# Designing a helical minibinder against a Clp protease N-terminal domain

A lone tryptophan sits in a loop beside an arginine-rich helical surface on our target, the Clp protease N-terminal domain-containing protein of Streptomyces acidiscabies. A 75-residue minibinder addresses this site with two helices. All structures and binding effects below are computed predictions, not measurements.

Target sequence: MSEDAVRDVARSIAEARSAGHGEVSAVHVLLSIARHRGTARSLLDAAGADYETVRAALVAGEGGRLGRELPWSREMETILHLSQSLTRKYFNSTHLLGLILDHDEGCVVLLEGCGVQVAALRAAVAAELG

Starting binder: MSLEELEDLFAKILNALLSAMLNEGIDMFEKEAEKSGGKPSEEEEDIFLDLLASTIKKAKDDLYDRFEELKKKLQ

Computed backbone of the complex, before any changes:
Amino acid sequence: MSEDAVRDVARSIAEARSAGHGEVSAVHVLLSIARHRGTARSLLDAAGADYETVRAALVAGEGGRLGRELPWSREMETILHLSQSLTRKYFNSTHLLGLILDHDEGCVVLLEGCGVQVAALRAAVAAELG
Amino acid sequence: MSLEELEDLFAKILNALLSAMLNEGIDMFEKEAEKSGGKPSEEEEDIFLDLLASTIKKAKDDLYDRFEELKKKLQ
């Protein structure tokens, strides 16, 4: 994983804690991608899925921090496993976004609820990855 | 154990280490911010997370290289 992808995963923990959620899921990684300048954020912005839009769609948890060691969601474990099995040094935030769209139906539903054309976003990701 | 099973196990080990390093690093940062009587600014948190990610990426690359060496020895 490149440094930008590691940063997205790192911030996703902070995003889950801030939301008061009991696990780190792909939506928290999506928020992290939307937060940092880069190609993956640009693809989200073009699709209408900026940080504030996605954050506004997120349902708040029971509050505060539930603990310092949040588990990964099942889907997030699959995504992280694939990121390591695909570990050539070229796994970046755009690859991570692609895995989210392919493996986390909850994120797809959330994005569609925001008015995002997910098929078009998938195509843009695929075009960027070659 | 097959090569595929060994690679799967290594990916799980890397993910477990990644999770532990990130959680401990974030916990330490938040505890230090609490000692200062406040919450870190968004900018301070971003700088810390960038440094943490850079450090973790270097450690992960080193572990990946060592795993590749181990795989060669088991052939």
């Amino acid at each position: 994983m490149s440094e930008d992808a590691v940063r997205d995963v790192a911030r996703s923990i902070a995003e889950a804690r801030s939301a008061g959620h009991g696990e780190v899921s792909a939506v928290h990684v999506l928020l992290s991608i939307a937060r940092h300048r880069g190609t993956a954020r640009s693809l989200l912005d073009a699709a209408g899925a900026d940080y504030e839009t996605v954050r506004a769609a997120l349902v708040a948890g029971e509050g505060g921090r539930l603990g310092r060691e949040l588990p990964w969601s099942r889907e997030m474990e699959t995504i992280l496993h694939l990121s390591q099995s695909l570990t050539r040094k070229y796994f970046n935030s755009t690859h991570l976004l692609g895995l989210i769209l392919d493996h986390d139906e909850g994120c797809v539903v959330l994005l569609e609820g925001c008015g995002v054309q997910v098929a078009a976003l998938r195509a843009a990701v695929a075009a960027e990855l070659g | 154990m097959s090569l595929e099973e060994l690679e799967d196990l290594f990916a799980k080990i890397l993910n477990a280490l990644l999770s532990a390093m990130l959680n401990e690093g974030i916990d330490m940062f938040e505890k230090e911010a609490e000692k200062s009587g406040g919450k870190p600014s968004e900018e301070e948190e971003d700088i810390f997370l960038d440094l943490l990610a850079s450090t973790i990426k270097k450690a992960k690359d080193d572990l990946y290289d060592r795993f590749e060496e181990l795989k060669k020895k088991l052939q």

Each variant is built on, and compared with, the incumbent, meaning the best design so far.

## 1. Asn15Gln and Leu49Val

Predicted binding is essentially unchanged, so the starting design stays. In the binder's first helix, Gln15 still rests on target Leu80 but lacks the asparagine's hydrogen bond to Gln84. In the second, the smaller Val49 preserves the packing against target Arg11.

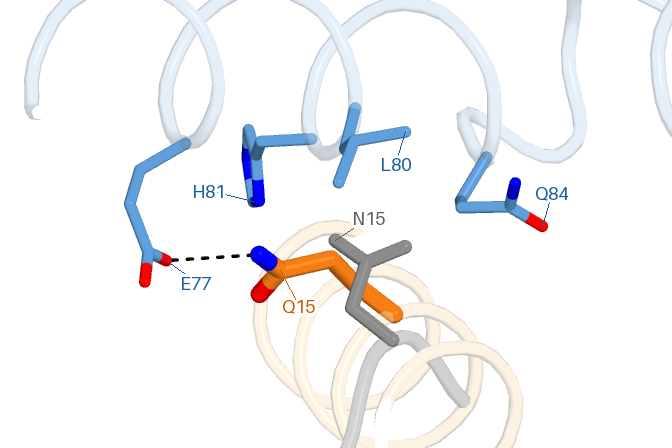
Asn15Gln near target Leu80, His81 and Gln84, with the old side chain gray, the new one orange and target residues blue. These views use one predicted model apiece and draw its polar contacts as dashes; the discussion ignores those that don't recur across predictions.

## 2. Ala53Glu

This variant underperforms in silico and is dropped. Ala53, in the binder's second helix, lies against target Val6 and Arg7. With glutamate there, no reliable complex emerges. Despite the neighboring arginine, the space probably cannot accommodate a long, charged side chain.

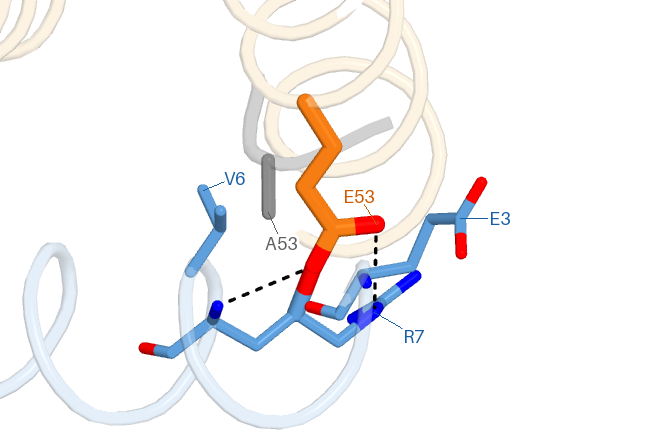
Ala53Glu beside target Glu3, Val6 and Arg7.

## 3. Asn15His and Ala53Phe

Computed binding goes down sharply, and the binder's placement becomes uncertain. The edits put rings where Asn15 meets target Leu80 and Gln84 and where Ala53 meets Val6 and Arg7. Crowding at 53 would agree with the glutamate result, though histidine may contribute. Neither is kept.

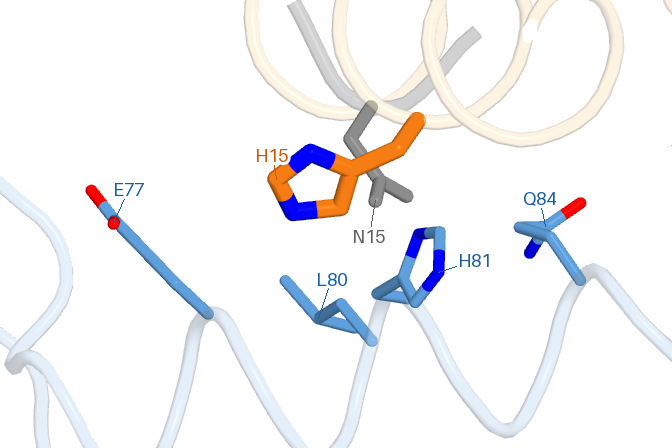
Asn15His with target Glu77, Leu80, His81 and Gln84.

## 4. Asp8Gln and Leu18Ala

The pair brings a predicted loss and is discarded. In the incumbent's first helix, Asp8 hydrogen-bonds to target His81 and Leu18 grazes Val9. The variant cannot be placed with confidence, and either the missing charge or the reduced hydrophobic bulk could be responsible.

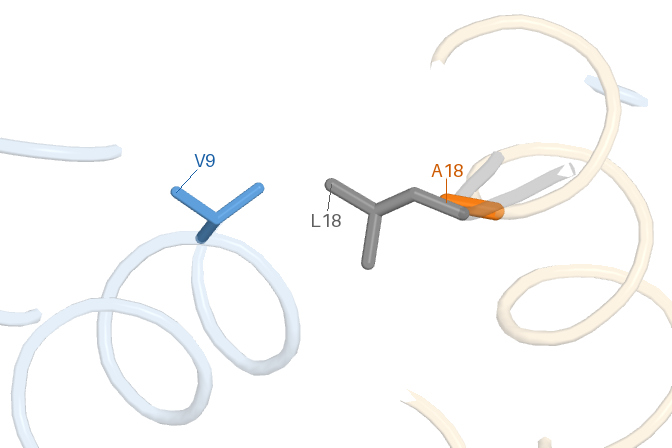
Leu18Ala next to target Val9.

## 5. Glu30Leu and Asp50Phe

These edits are expected to reduce affinity, so the incumbent stands. Binder Glu30 and Asp50 form salt bridges with target Arg17 and Arg7, respectively. Hydrophobic replacements cannot pair with those charges, which may explain why no convincing binding mode is found.

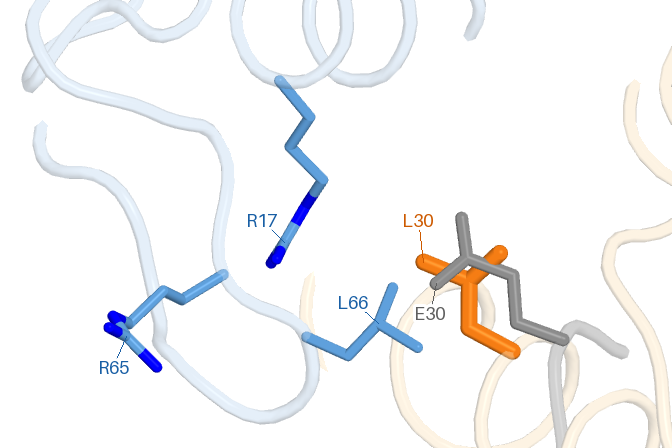
Glu30Leu near target Arg17, Arg65 and Leu66.

## 6. Leu22Phe and Glu42Ala

Predicted binding is weaker, the modelled arrangement is unreliable, and both edits are rejected. Binder Leu22 fits against target Val9, Ala10 and Ile13, where phenylalanine may be too bulky. Alanine at 42 also removes the acid that pairs with target Arg35, so the cause is ambiguous.

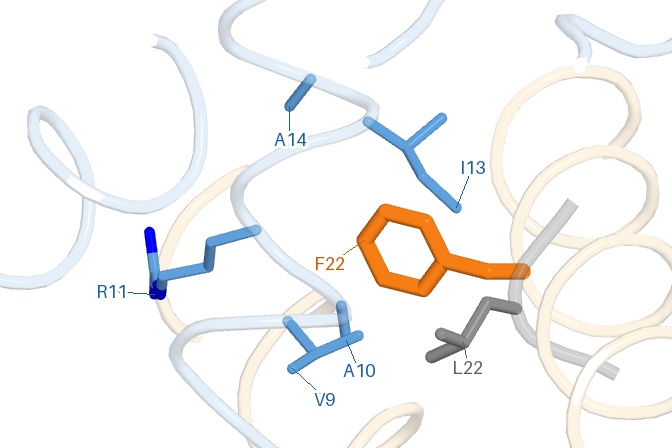
Leu22Phe facing target Val9, Ala10, Arg11, Ile13 and Ala14.

## 7. Glu24Ser and Ala53Ser

Computed binding holds level, and the incumbent remains. Binder position 24 has no lasting target contact in either form. Ser53 nestles against target Val6 and Arg7 as alanine does, supporting the idea that this spot needs something small. Elsewhere, binder Asp46 loses its bridge to target Arg35.

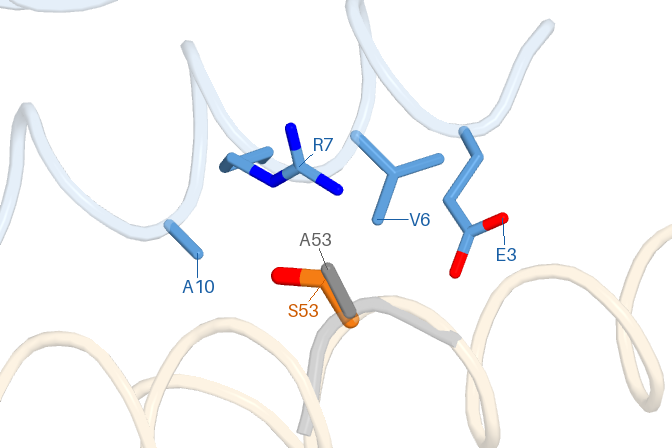
Ala53Ser with target Glu3, Val6, Arg7 and Ala10.

## 8. Glu45Arg and Ile56Leu

The variant underperforms in silico and is set aside without a trustworthy pose. Binder Glu45 pairs with target Arg11, so reversing its charge plausibly turns attraction into repulsion. Leucine also changes the branching at 56, where isoleucine touches target Val6, and may share the blame.

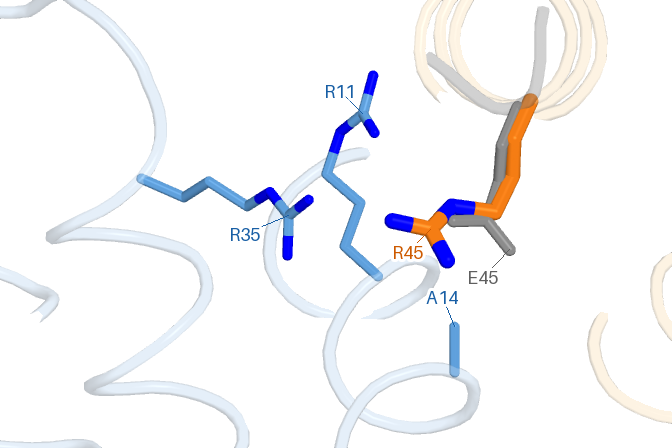
Glu45Arg near target Arg11, Ala14 and Arg35.

## 9. Leu22Val and Asn23His

A large predicted gain makes this the new incumbent. In the first helix, Val22 gives up target Val9, keeps Ala10 and Ile13, and reaches the loop tryptophan, Trp72. Where Asn23 touches only target Glu69, His23 adds Ile13, Trp72 and a hydrogen bond to the Leu70 backbone.

A shorter side chain beside a polar ring seems to fit this helix-loop junction better, though neither edit is tested alone. Meanwhile, binder Leu18 gains target Met1, Ile26 gains Ala10, and Asp46 switches from Arg11 and Arg35 to Arg7.

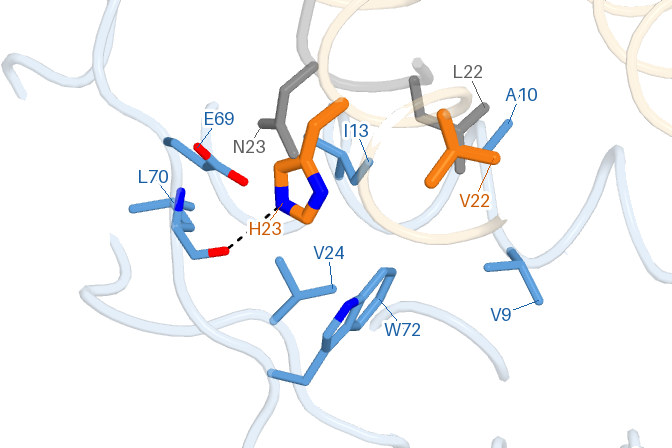
Leu22Val and Asn23His among target Ala10, Ile13, Glu69, Leu70 and Trp72.

## 10. Ser19Tyr and Asp65Glu

Predicted binding is much weaker, and neither edit survives. Tyr19 spreads over target Glu69, Leu70 and Trp72 and hydrogen-bonds to the Leu70 backbone, but loses serine's hydrogen bond to Trp72. Binder Val22 and His23 both lose Trp72, while Glu24 approaches the like-charged target Glu69. Since position 65 makes no steady contact here, disruption by the bulky tyrosine is the likelier explanation.

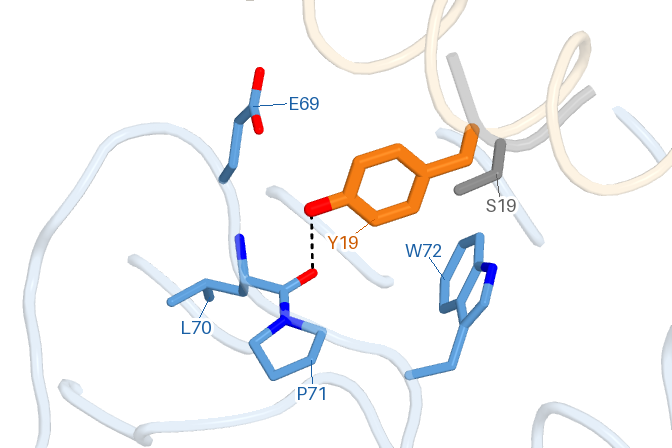
Ser19Tyr against the target loop from Glu69 to Trp72.

## 11. Asp8Met

Computed binding goes down, so aspartate stays. Its hydrogen bond to target His81 gives way to a glancing contact from methionine. This single edit, consistent with the variant carrying Gln8, suggests that the histidine favors a short, acidic partner.

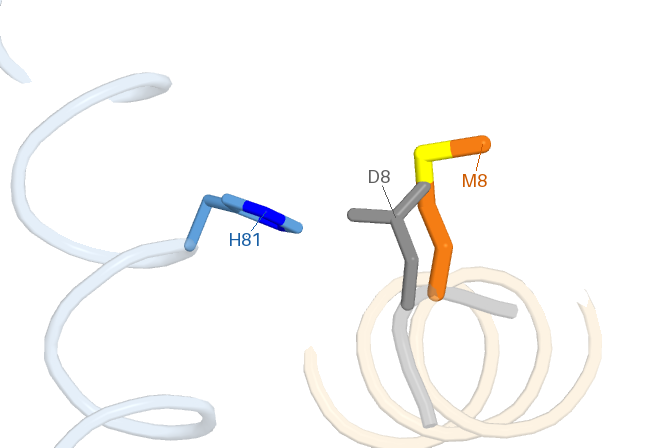
Asp8Met beside target His81.

## 12. Lys60Met and Tyr64Trp

This pair outperforms the incumbent in silico and replaces it. In the second helix, Met60 gives up lysine's hydrogen bond to target Gln84 and only brushes that residue. Trp64 settles against target Arg88, which tyrosine scarcely reaches. A broad indole ring suits arginine's flat, charged end, but the two edits' contributions cannot be separated.

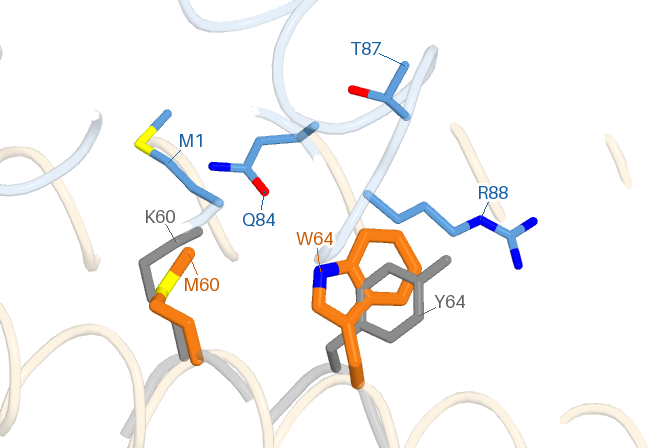
Lys60Met and Tyr64Trp near target Gln84, Thr87 and Arg88.

## 13. Leu14Met

The edit is expected to enhance affinity and is carried forward. Met14, in the first helix, leans on target Gln84 just as leucine does. What is new is a hydrogen bond from binder Trp64 to Gln84, so the flexible methionine may help by letting those residues align.

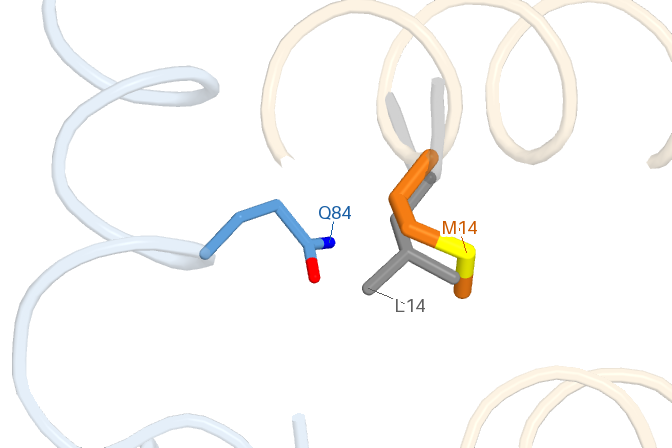
Leu14Met next to target Gln84.

## 14. Lys57Ser

Predicted affinity hardly moves, and lysine is retained. Lys57, in the second helix, lies along target Ser2 and Glu3. Serine keeps Glu3 and trades Ser2 for a hydrogen bond to the Met1 backbone, while binder Ser54 gains packing on Glu3. These changes apparently balance.

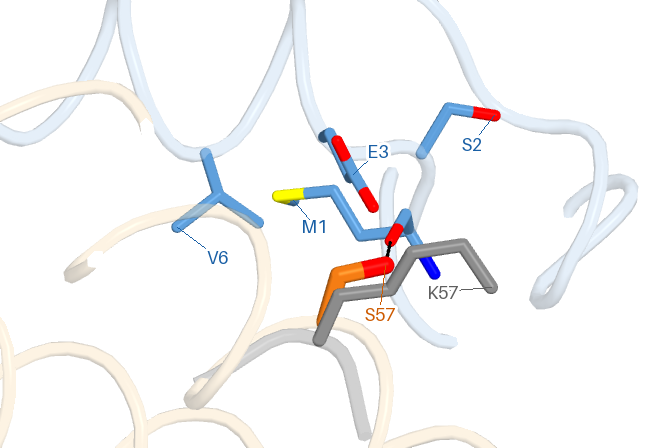
Lys57Ser with target Met1, Ser2, Glu3 and Val6.

## 15. Asp61Phe and Asp65Glu

The result is a predicted loss, leaving the incumbent in place. Phe61 keeps aspartate's contact with target Lys89 and adds Met1. However, Asp65 by now forms a salt bridge with Lys89, which Glu65 fails to reproduce, and binder Glu42 loses its bridge to target Arg35. The added hydrophobic contact seemingly cannot repay the lost charge pairing.

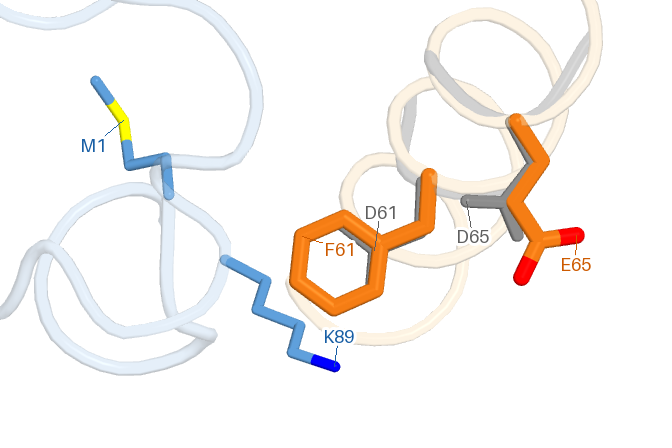
Asp61Phe and Asp65Glu near target Met1 and Lys89.

## 16. Asp27Asn and Glu34Lys

No clear change in computed binding follows, so neither is adopted. Asn27, in the first helix, replaces a salt bridge to target Arg17 with a hydrogen bond. It also packs against Arg68 and bonds to its backbone, which may compensate. Binder position 34 has no persistent target contact with either charge.

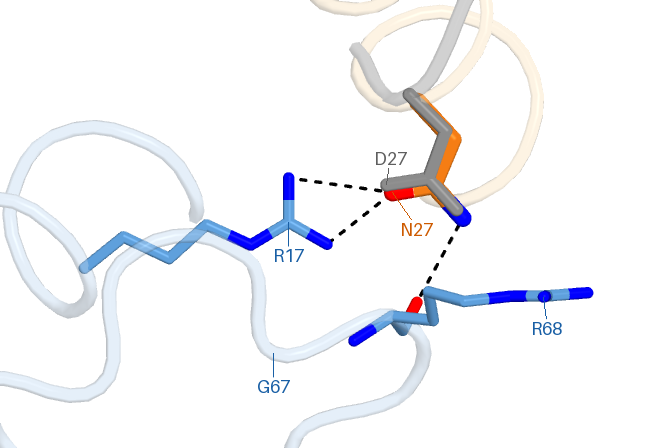
Asp27Asn beside target Arg17, Gly67 and Arg68.

## 17. Asn15Ala and Leu49Lys

Computed binding falls steeply, and both edits are rejected. Ala15 touches target Leu80 and His81 but cannot make the hydrogen bond that Asn15 now offers the Leu80 backbone. Lys49 keeps target Arg11, loses Arg7 and brings positive charge among arginines. Binder Glu45 loses its bridge to Arg11 as Asp46 shifts there from Arg7, and Ala53 loses target Glu3. Either edit could drive the decline, which new contacts from binder Ala11 to target Gln84 and Ser85 do not offset.

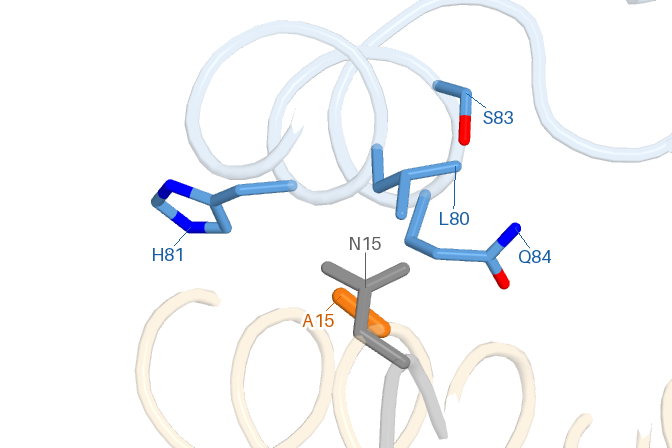
Asn15Ala with target Leu80, His81, Ser83 and Gln84.

## What this target wants from a binder

The best design is variant 13, which carries Leu14Met, Leu22Val, Asn23His, Lys60Met and Tyr64Trp. Its predicted binding is much stronger than the starting design's, and its interface is modelled with confidence.

Final binder: MSLEELEDLFAKIMNALLSAMVHEGIDMFEKEAEKSGGKPSEEEEDIFLDLLASTIKKAMDDLWDRFEELKKKLQ

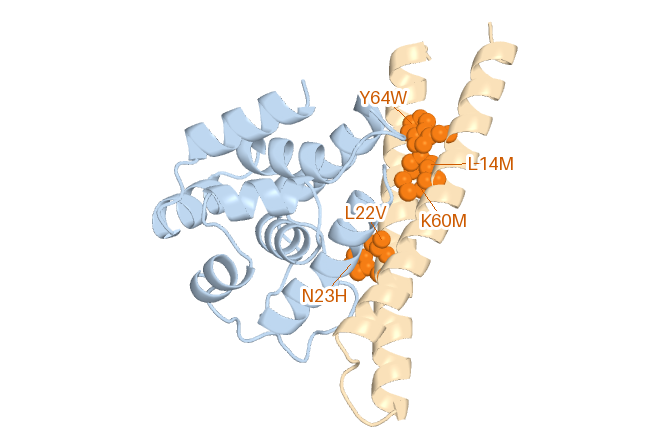
The final complex, with the target pale blue, the binder pale orange and the changed side chains as orange spheres.

Around target Ile13 and Trp72, the predictions favor a small polar residue at binder position 19, a compact hydrophobe at 22 and a hydrogen-bonding ring at 23. Near target Gln84 and Arg88, they favor methionine at 14 and tryptophan at 64, the latter tested together with Met60. Target His81 appears to prefer aspartate at 8, and the Leu80 region an amide at 15.

The target's basic residues are best met, in these models, by binder acids: Glu30 for Arg17, Glu42 for Arg35, Glu45 for Arg11, Asp46 and Asp50 for Arg7, and Asp65 for Lys89. Position 27 tolerates a neutral amide. Against target Val6 and Arg7, binder position 53 suits alanine or serine.

The predictions argue against bulk at 19, 22 and 53, positive charge at 45 or 49, and trading paired acids for hydrophobes. Most of these warnings come from double edits, so they are less certain than the single-edit results at 8 and 53.